The binder, a nanobody, covered a helical surface of the Required for excision 1-B domain containing protein from Neopterygii, where aromatic and aliphatic side chains lay among polar and charged ones. All structures were computed, and every statement about binding is a prediction drawn from a modeled interface, with nothing measured.

Target sequence: MMVPTDSKSLIQRFYHLQSERLETYRLFEEGHEAYLRTGPHYDFDHYRQLVHEITQAFCGISKEVLEIKGRLHHEFDRPDLSEHIEKLQSKEKEKLELTARLQLARQQAQDHPEDEDWQEKIQEIKHEIIKNKEALSEIMQDFKYDSEECD

Starting nanobody, numbered sequentially along the chain: QVQLVESGGGLVQAGGSLRLSCAASGRTSSLKVMGWFRQAPGKEREFVAAIEWSGDSTYYADSVKGRFTISRDNAKNTVYLQMNSLKPEDTAVYYCAADEEASILAFDRRFYKYWGQGTQVTVSS

Co-folded model of the target and the binder:
């Protein structure tokens, strides 16, 4: 893996990592949908392996994003960009927790179709995910604006 | 093989505080996550909090955020749950859980291999 040597290269690597994060969410959701289709005799062993691989992917992305955050602050004197990444990581952690809770609620709703409480829970979590995505979008817009101002 | 032993449960008045401990013994070097679940009478066991053993990542149920704090003492292989501003709805048997792999599904009890026998927490009004 190439180690970036200037701030533009770091910023491009950061955008690439965000793209990898989106792809990882897509794979996580596709795998969970496949898992739900194995019900009522759920193939939990395959789902557990999926969760393990997804966990490793998110951890790897997060470590590298945090490294970029540190280098922008300390090597390139961009604490403004570093602060945006700090806010981003907090909201990405929240998004991951909401995604996991949604997956659990969807299985509960499938297992207990007469229990309307699980359908209500799903809608609450989806609403929180929308609010989270709006916050992420604002953070990324601020980051992009500030990174392009360095001229 | 890992054994988990909870302690610190008891009776406490609403608004009070209590600190639970979970000591791990056996092949504890393989553990990567420990956490707390609770079960009130007639309800399913629900997630409370978890902490990754080698990192600073913590996870909390919405119902306890801001009131409960999970922490660890690596030297003693022990996890603590500090419970503040306790409410009658916190009354439950609290179970310690652990696993050899960290998971983004820390809220899901099915990803925890090891379990303690539980400690009763009763919050009186």

At the start, CDR3 supplied most of the contacts, through binder E101, I104, L105, F107, D108, R110 and F111. CDR2 lay against target K93 and E97, and the binder's framework residue D62 formed a salt bridge with target R101.

## Candidate 1: T58E

T58E in CDR2 was expected to leave affinity about the same. Threonine and glutamate both hydrogen-bonded to target K93 through the backbone, which probably explains why the side chain mattered little.

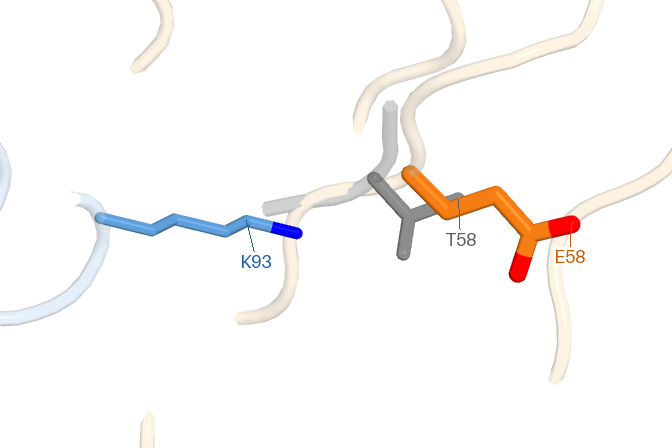
T58E beside target K93, with the old side chain gray, the new one orange and target residues blue. Each close-up shows one of several predicted models, with close polar atoms joined by dashes; the text goes by what most predictions agree on, which may be fewer bonds.

## Candidate 2: D108S

This CDR3 substitution was expected to reduce affinity. Serine rested against target L104 just as aspartate had, so the contacts did not explain the loss.

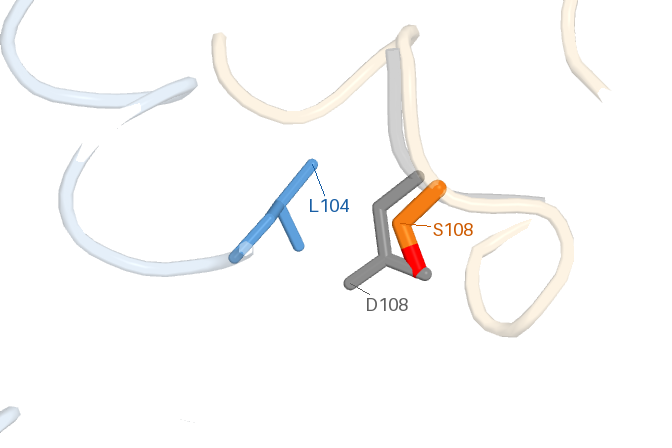
D108S beside target L104.

## Candidate 3: S103H + F107V + R110Y

Together, these CDR3 substitutions were expected to reduce affinity sharply, and the nanobody could not be placed reliably. Binder S103 had only grazed the target, but F107 had covered target E97, A100, R101 and L104, while R110 had hydrogen-bonded to target Y35 and Q107. Disturbing both may have been too much, though no single substitution could be blamed.

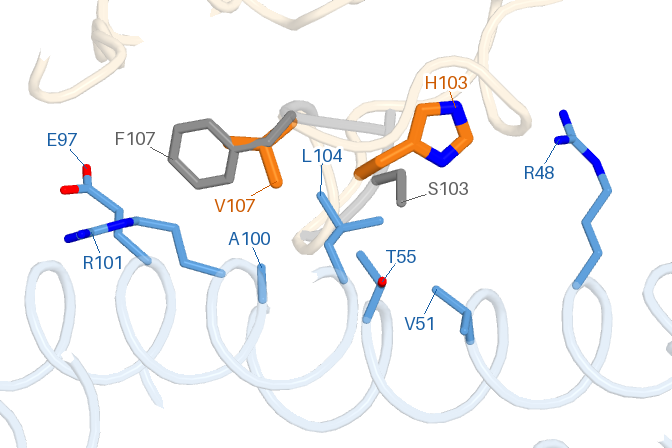
F107V and S103H with target R48, V51, T55, E97, A100, R101 and L104.

## Candidate 4: I104E

A large reduction in affinity was expected from I104E, which gave no dependable binding pose. This CDR3 isoleucine had nestled among target F28, I54, T55, F58 and L96, with a backbone hydrogen bond to T55. Burying a carboxylate in such a nonpolar patch would probably cost its hydration and offer little in return.

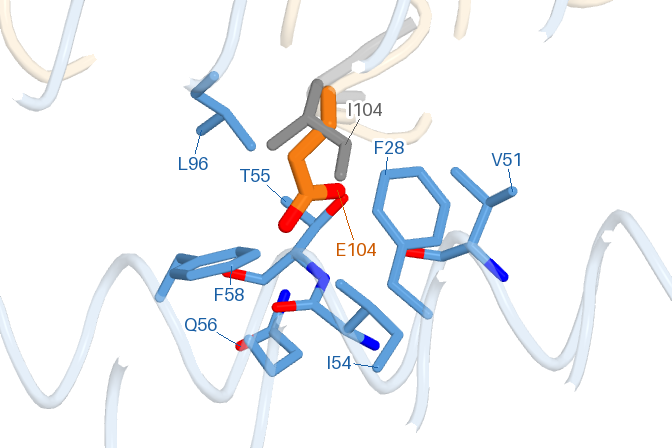
I104E laid onto the earlier pose, with target F28, I54, T55, F58 and L96.

## Candidate 5: Y59T + L105F + D108G

Expected affinity hardly moved with this combination, although the pose changed. In CDR2, binder T59 lost the tyrosine's contact with target E97. In CDR3, L105 had touched target Y47, V51 and A100, whereas F105 lay along a stretch from target G31 to L50, including Y35 and Y47. Binder G108 left target L104 and merely brushed L27. The starting nanobody remained the working design.

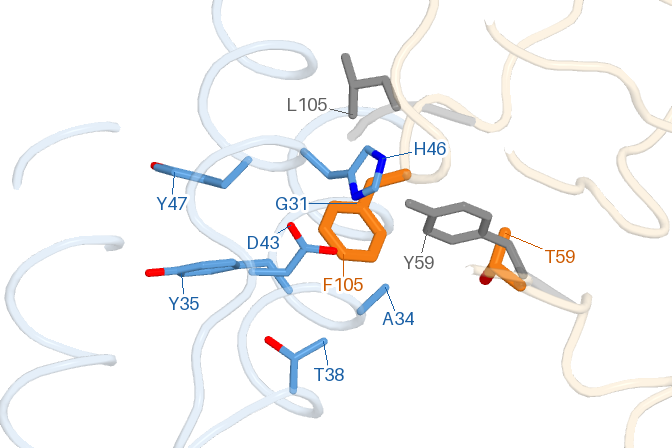
L105F and Y59T, with the old binder laid onto the new pose, near target G31, A34, Y35, T38, D43, H46 and Y47.

## Candidate 6: S103R

S103R in CDR3 was expected to make little difference to affinity. Serine had skimmed target V51 and T55. Arginine leaned on V51 but brought its positive charge near target R48, so packing and repulsion may have canceled.

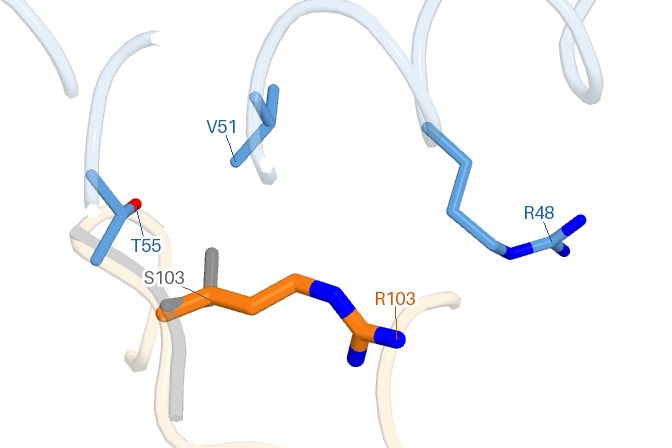
S103R with target R48, V51 and T55.

## Candidate 7: G55L

G55L in CDR2 was expected to enhance affinity. Glycine had made no lasting contact, whereas leucine reached target F58 and C59. Covering this nonpolar surface apparently outweighed the loss of the hydrogen bond from binder E101 to target H52. This candidate became the working design.

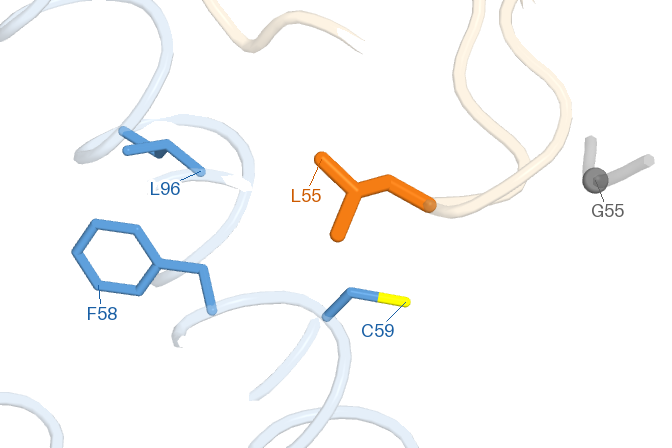
G55L, with the old binder laid onto the new pose, near target F58, C59 and L96.

## Candidate 8: S57R

Affinity was expected to fall with S57R in CDR2. Serine had scarcely reached target K93, and arginine lay against it. Placing one positive side chain beside another may have cost more than the added contact returned.

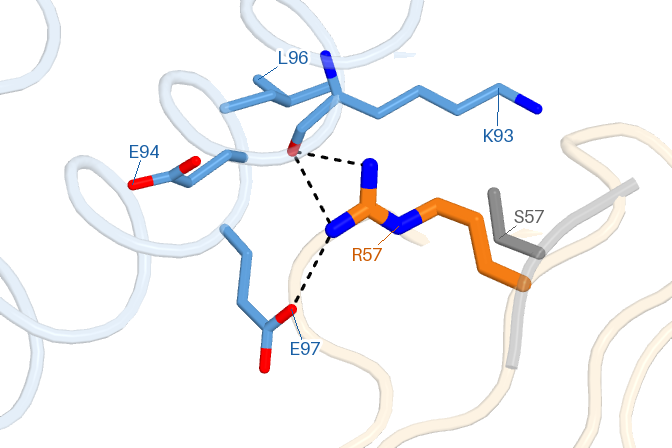
S57R with target K93, E94, L96 and E97.

## Candidate 9: F107T

This CDR3 substitution was expected to reduce affinity. Phenylalanine had spanned target A100, R101 and L104, but threonine held no persistent contact. It was probably too short and polar to cover that surface.

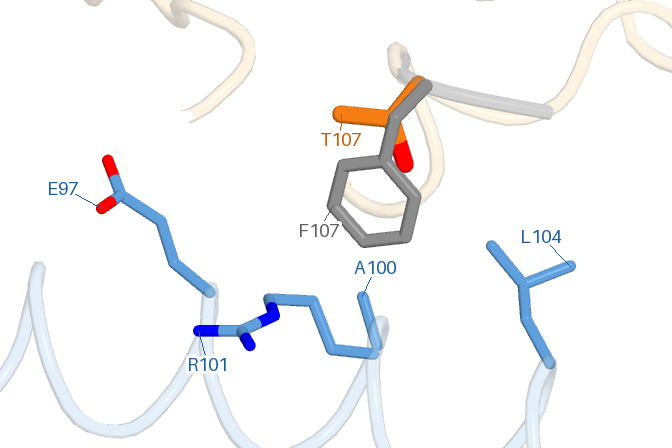
F107T with target E97, A100, R101 and L104.

## Candidate 10: R110G

Replacing R110 of CDR3 with glycine was expected to reduce affinity greatly. The hydrogen bonds to target Y35 and Q107 disappeared, and packing against target F44 dwindled to a faint touch on F44 and R48. Arginine seemed to suit this site by combining a long stem for packing with a hydrogen-bonding tip.

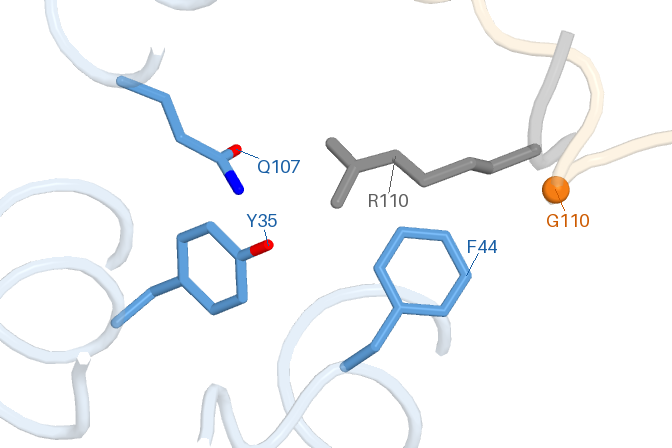
R110G with target Y35, F44 and Q107.

## Candidate 11: L105M

Enhanced affinity was expected from L105M in CDR3. Methionine kept target V51 and A100 but gave up Y47, and binder I104 lost contact with target F58. The flexible, unbranched chain may have fitted more comfortably, but the contacts alone did not account for the gain. The working design now carried G55L + L105M.

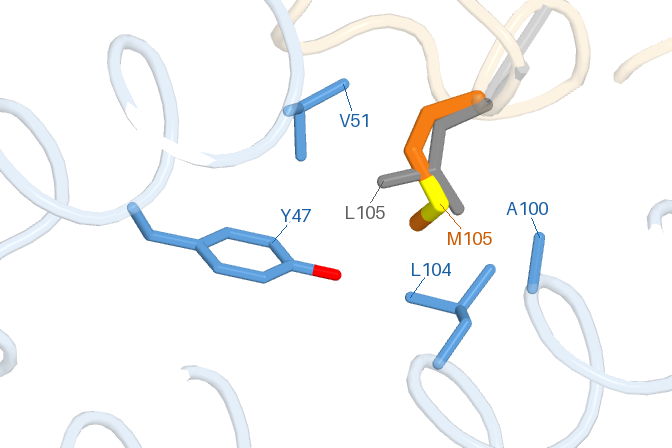
L105M with target Y47, V51, A100 and L104.

## Candidate 12: A102S

A102S in CDR3 left expected affinity essentially unchanged. Both small side chains only grazed target T55. Binder I104 picked up a contact with target I54, without evident benefit, and the working design stayed as it was.

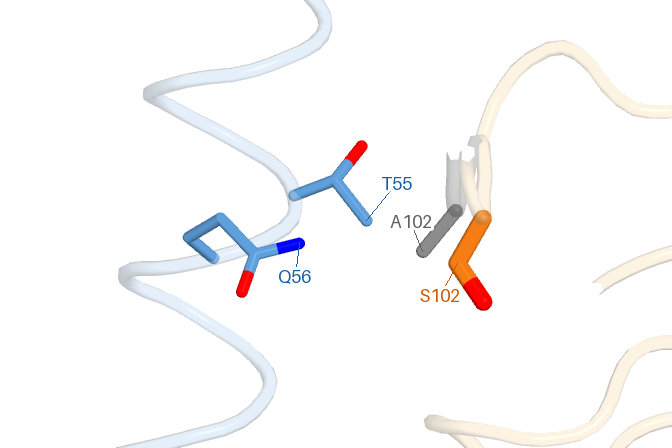
A102S with target T55 and Q56.

## Candidate 13: S57V + A102S + F107L

These substitutions were jointly expected to enhance affinity. In CDR2, valine settled against target K93 and L96, where serine had hardly touched K93. In CDR3, binder S102 stayed peripheral, near target T55 and Q56, and L107 preserved the phenylalanine's contacts with target A100, R101 and L104.

Nearby, binder L55 gained target L96, and binder D56 exchanged a backbone hydrogen bond to target K93 for packing and a salt bridge. Binder Y60 lost its backbone hydrogen bond to target R101. A closer CDR2 fit was a plausible cause, though this candidate could not separate the contributions. All three substitutions entered the working design.

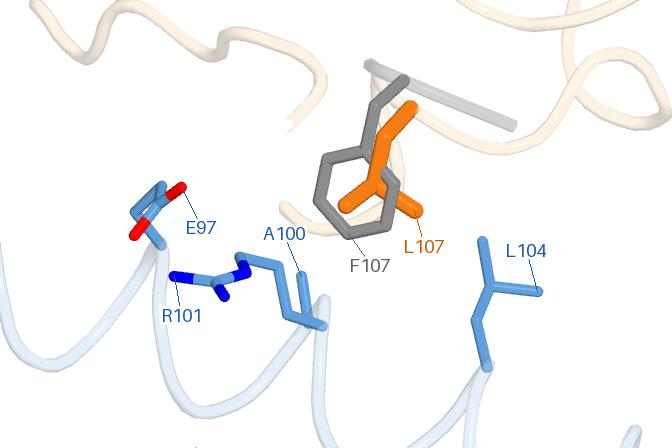
F107L with target E97, A100, R101 and L104.

## Candidate 14: V57D

V57D was expected to reduce affinity. Aspartate lost the valine's hold on target K93 and L96, forming no salt bridge with the lysine. Binder L55 also came away from target T55, F58 and C59, although binder T58 gained a backbone hydrogen bond to K93. A charge here seemed to unsettle the loop's nonpolar packing.

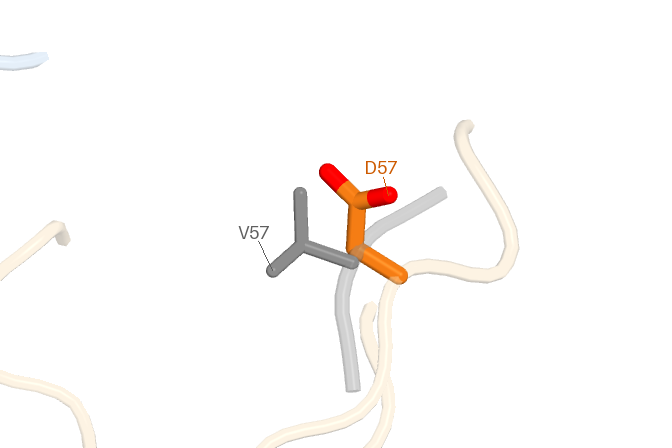
V57D, with the old binder laid onto the new pose and no target residue close enough to be drawn.

## Candidate 15: L55I

No appreciable change in affinity was expected from L55I. Isoleucine retained target T55, C59 and L96 but lost F58. Binder S102 gained packing on target T55 and a backbone hydrogen bond to target H52, and binder I104 reached target A100, perhaps compensating. Leucine stayed in the working design.

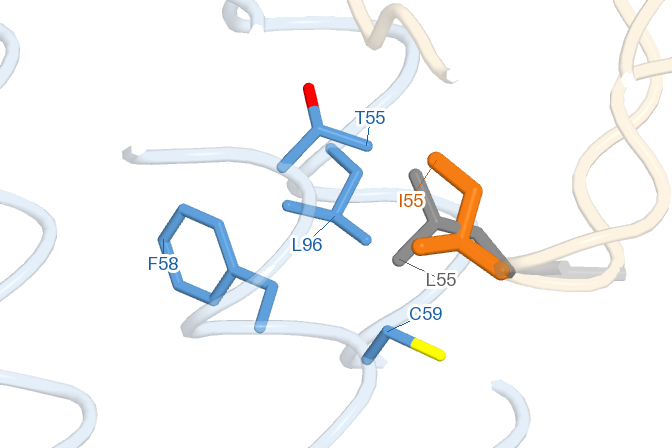
L55I with target T55, F58, C59 and L96.

## Candidate 16: D56Y + S102Y + R110F

This trio was expected to reduce affinity substantially. Binder Y56 lost the aspartate's salt bridge and packing with target K93. Binder Y102 pressed against target T55 and C59, while binder L55 lost those residues and F58, suggesting crowding. Binder F110 kept target F44 but could not hydrogen-bond to Y35 or Q107. A backbone hydrogen bond from binder T58 to K93 returned, but any of the losses could have driven the decline.

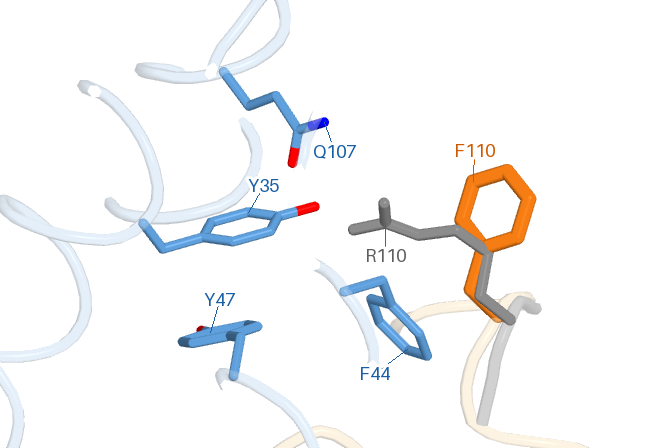
R110F with target Y35, F44, Y47 and Q107.

## Candidate 17: V57S

Restoring serine at binder position 57 was expected to reduce affinity. It lost target L96 and only brushed K93. Binder D56 traded packing on K93 for a backbone hydrogen bond, binder L55 lost target T55, and binder M105 lost target Q103. This reversal isolated valine as a contributor, probably through its own packing and its support of the loop.

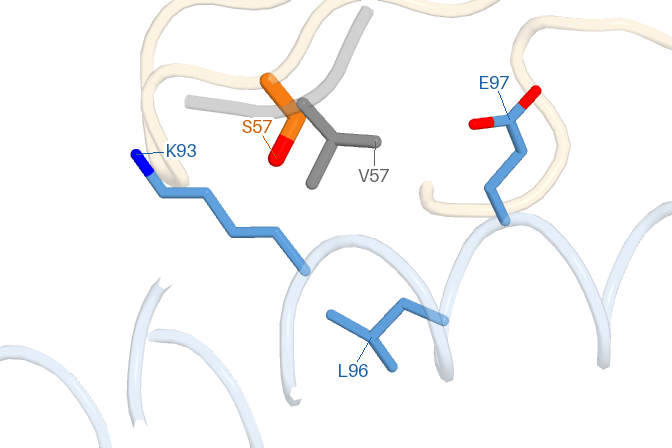
V57S with target K93, L96 and E97.

## The final design and the target's preferences

Candidate 13 was the best overall, carrying G55L + S57V + A102S + L105M + F107L. Its interface was modeled with confidence, and it was expected to enhance affinity greatly over the start.

Final sequence: QVQLVESGGGLVQAGGSLRLSCAASGRTSSLKVMGWFRQAPGKEREFVAAIEWSLDVTYYADSVKGRFTISRDNAKNTVYLQMNSLKPEDTAVYYCAADEESSIMALDRRFYKYWGQGTQVTVSS

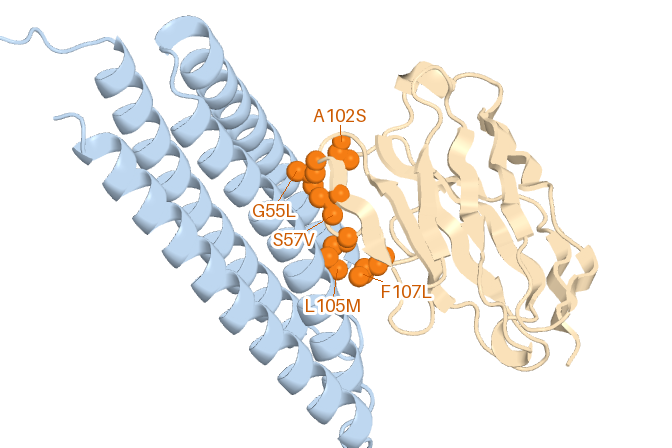
The whole final complex, with the target pale blue, the binder pale orange and side chains that differ from the start as orange spheres.

The predictions favored a nonpolar center built from both loops. In CDR3, that meant I104 against target F28 and F58, methionine at 105 against target V51 and A100, and leucine or phenylalanine at 107 over target A100, R101 and L104. In CDR2, it meant leucine or isoleucine at 55 near target C59 and L96, and valine at 57 against target K93 and L96. Binder F111 covered target F44, Y47, R48 and V51 but was never varied.

Around that center, the predictions favored R110 for its hydrogen bonds to target Y35 and Q107, and aspartate over serine at binder position 108. Salt bridges joined binder D56 to target K93 and binder D62 to target R101 and K121, though neither aspartate was tested alone. Binder positions 58, 102 and 103 tolerated the single substitutions tried. The changes to avoid in the binder, by these predictions, were a negative charge at 104, serine or either charge at 57, a short polar side chain at 107, and removal of the arginine at 110.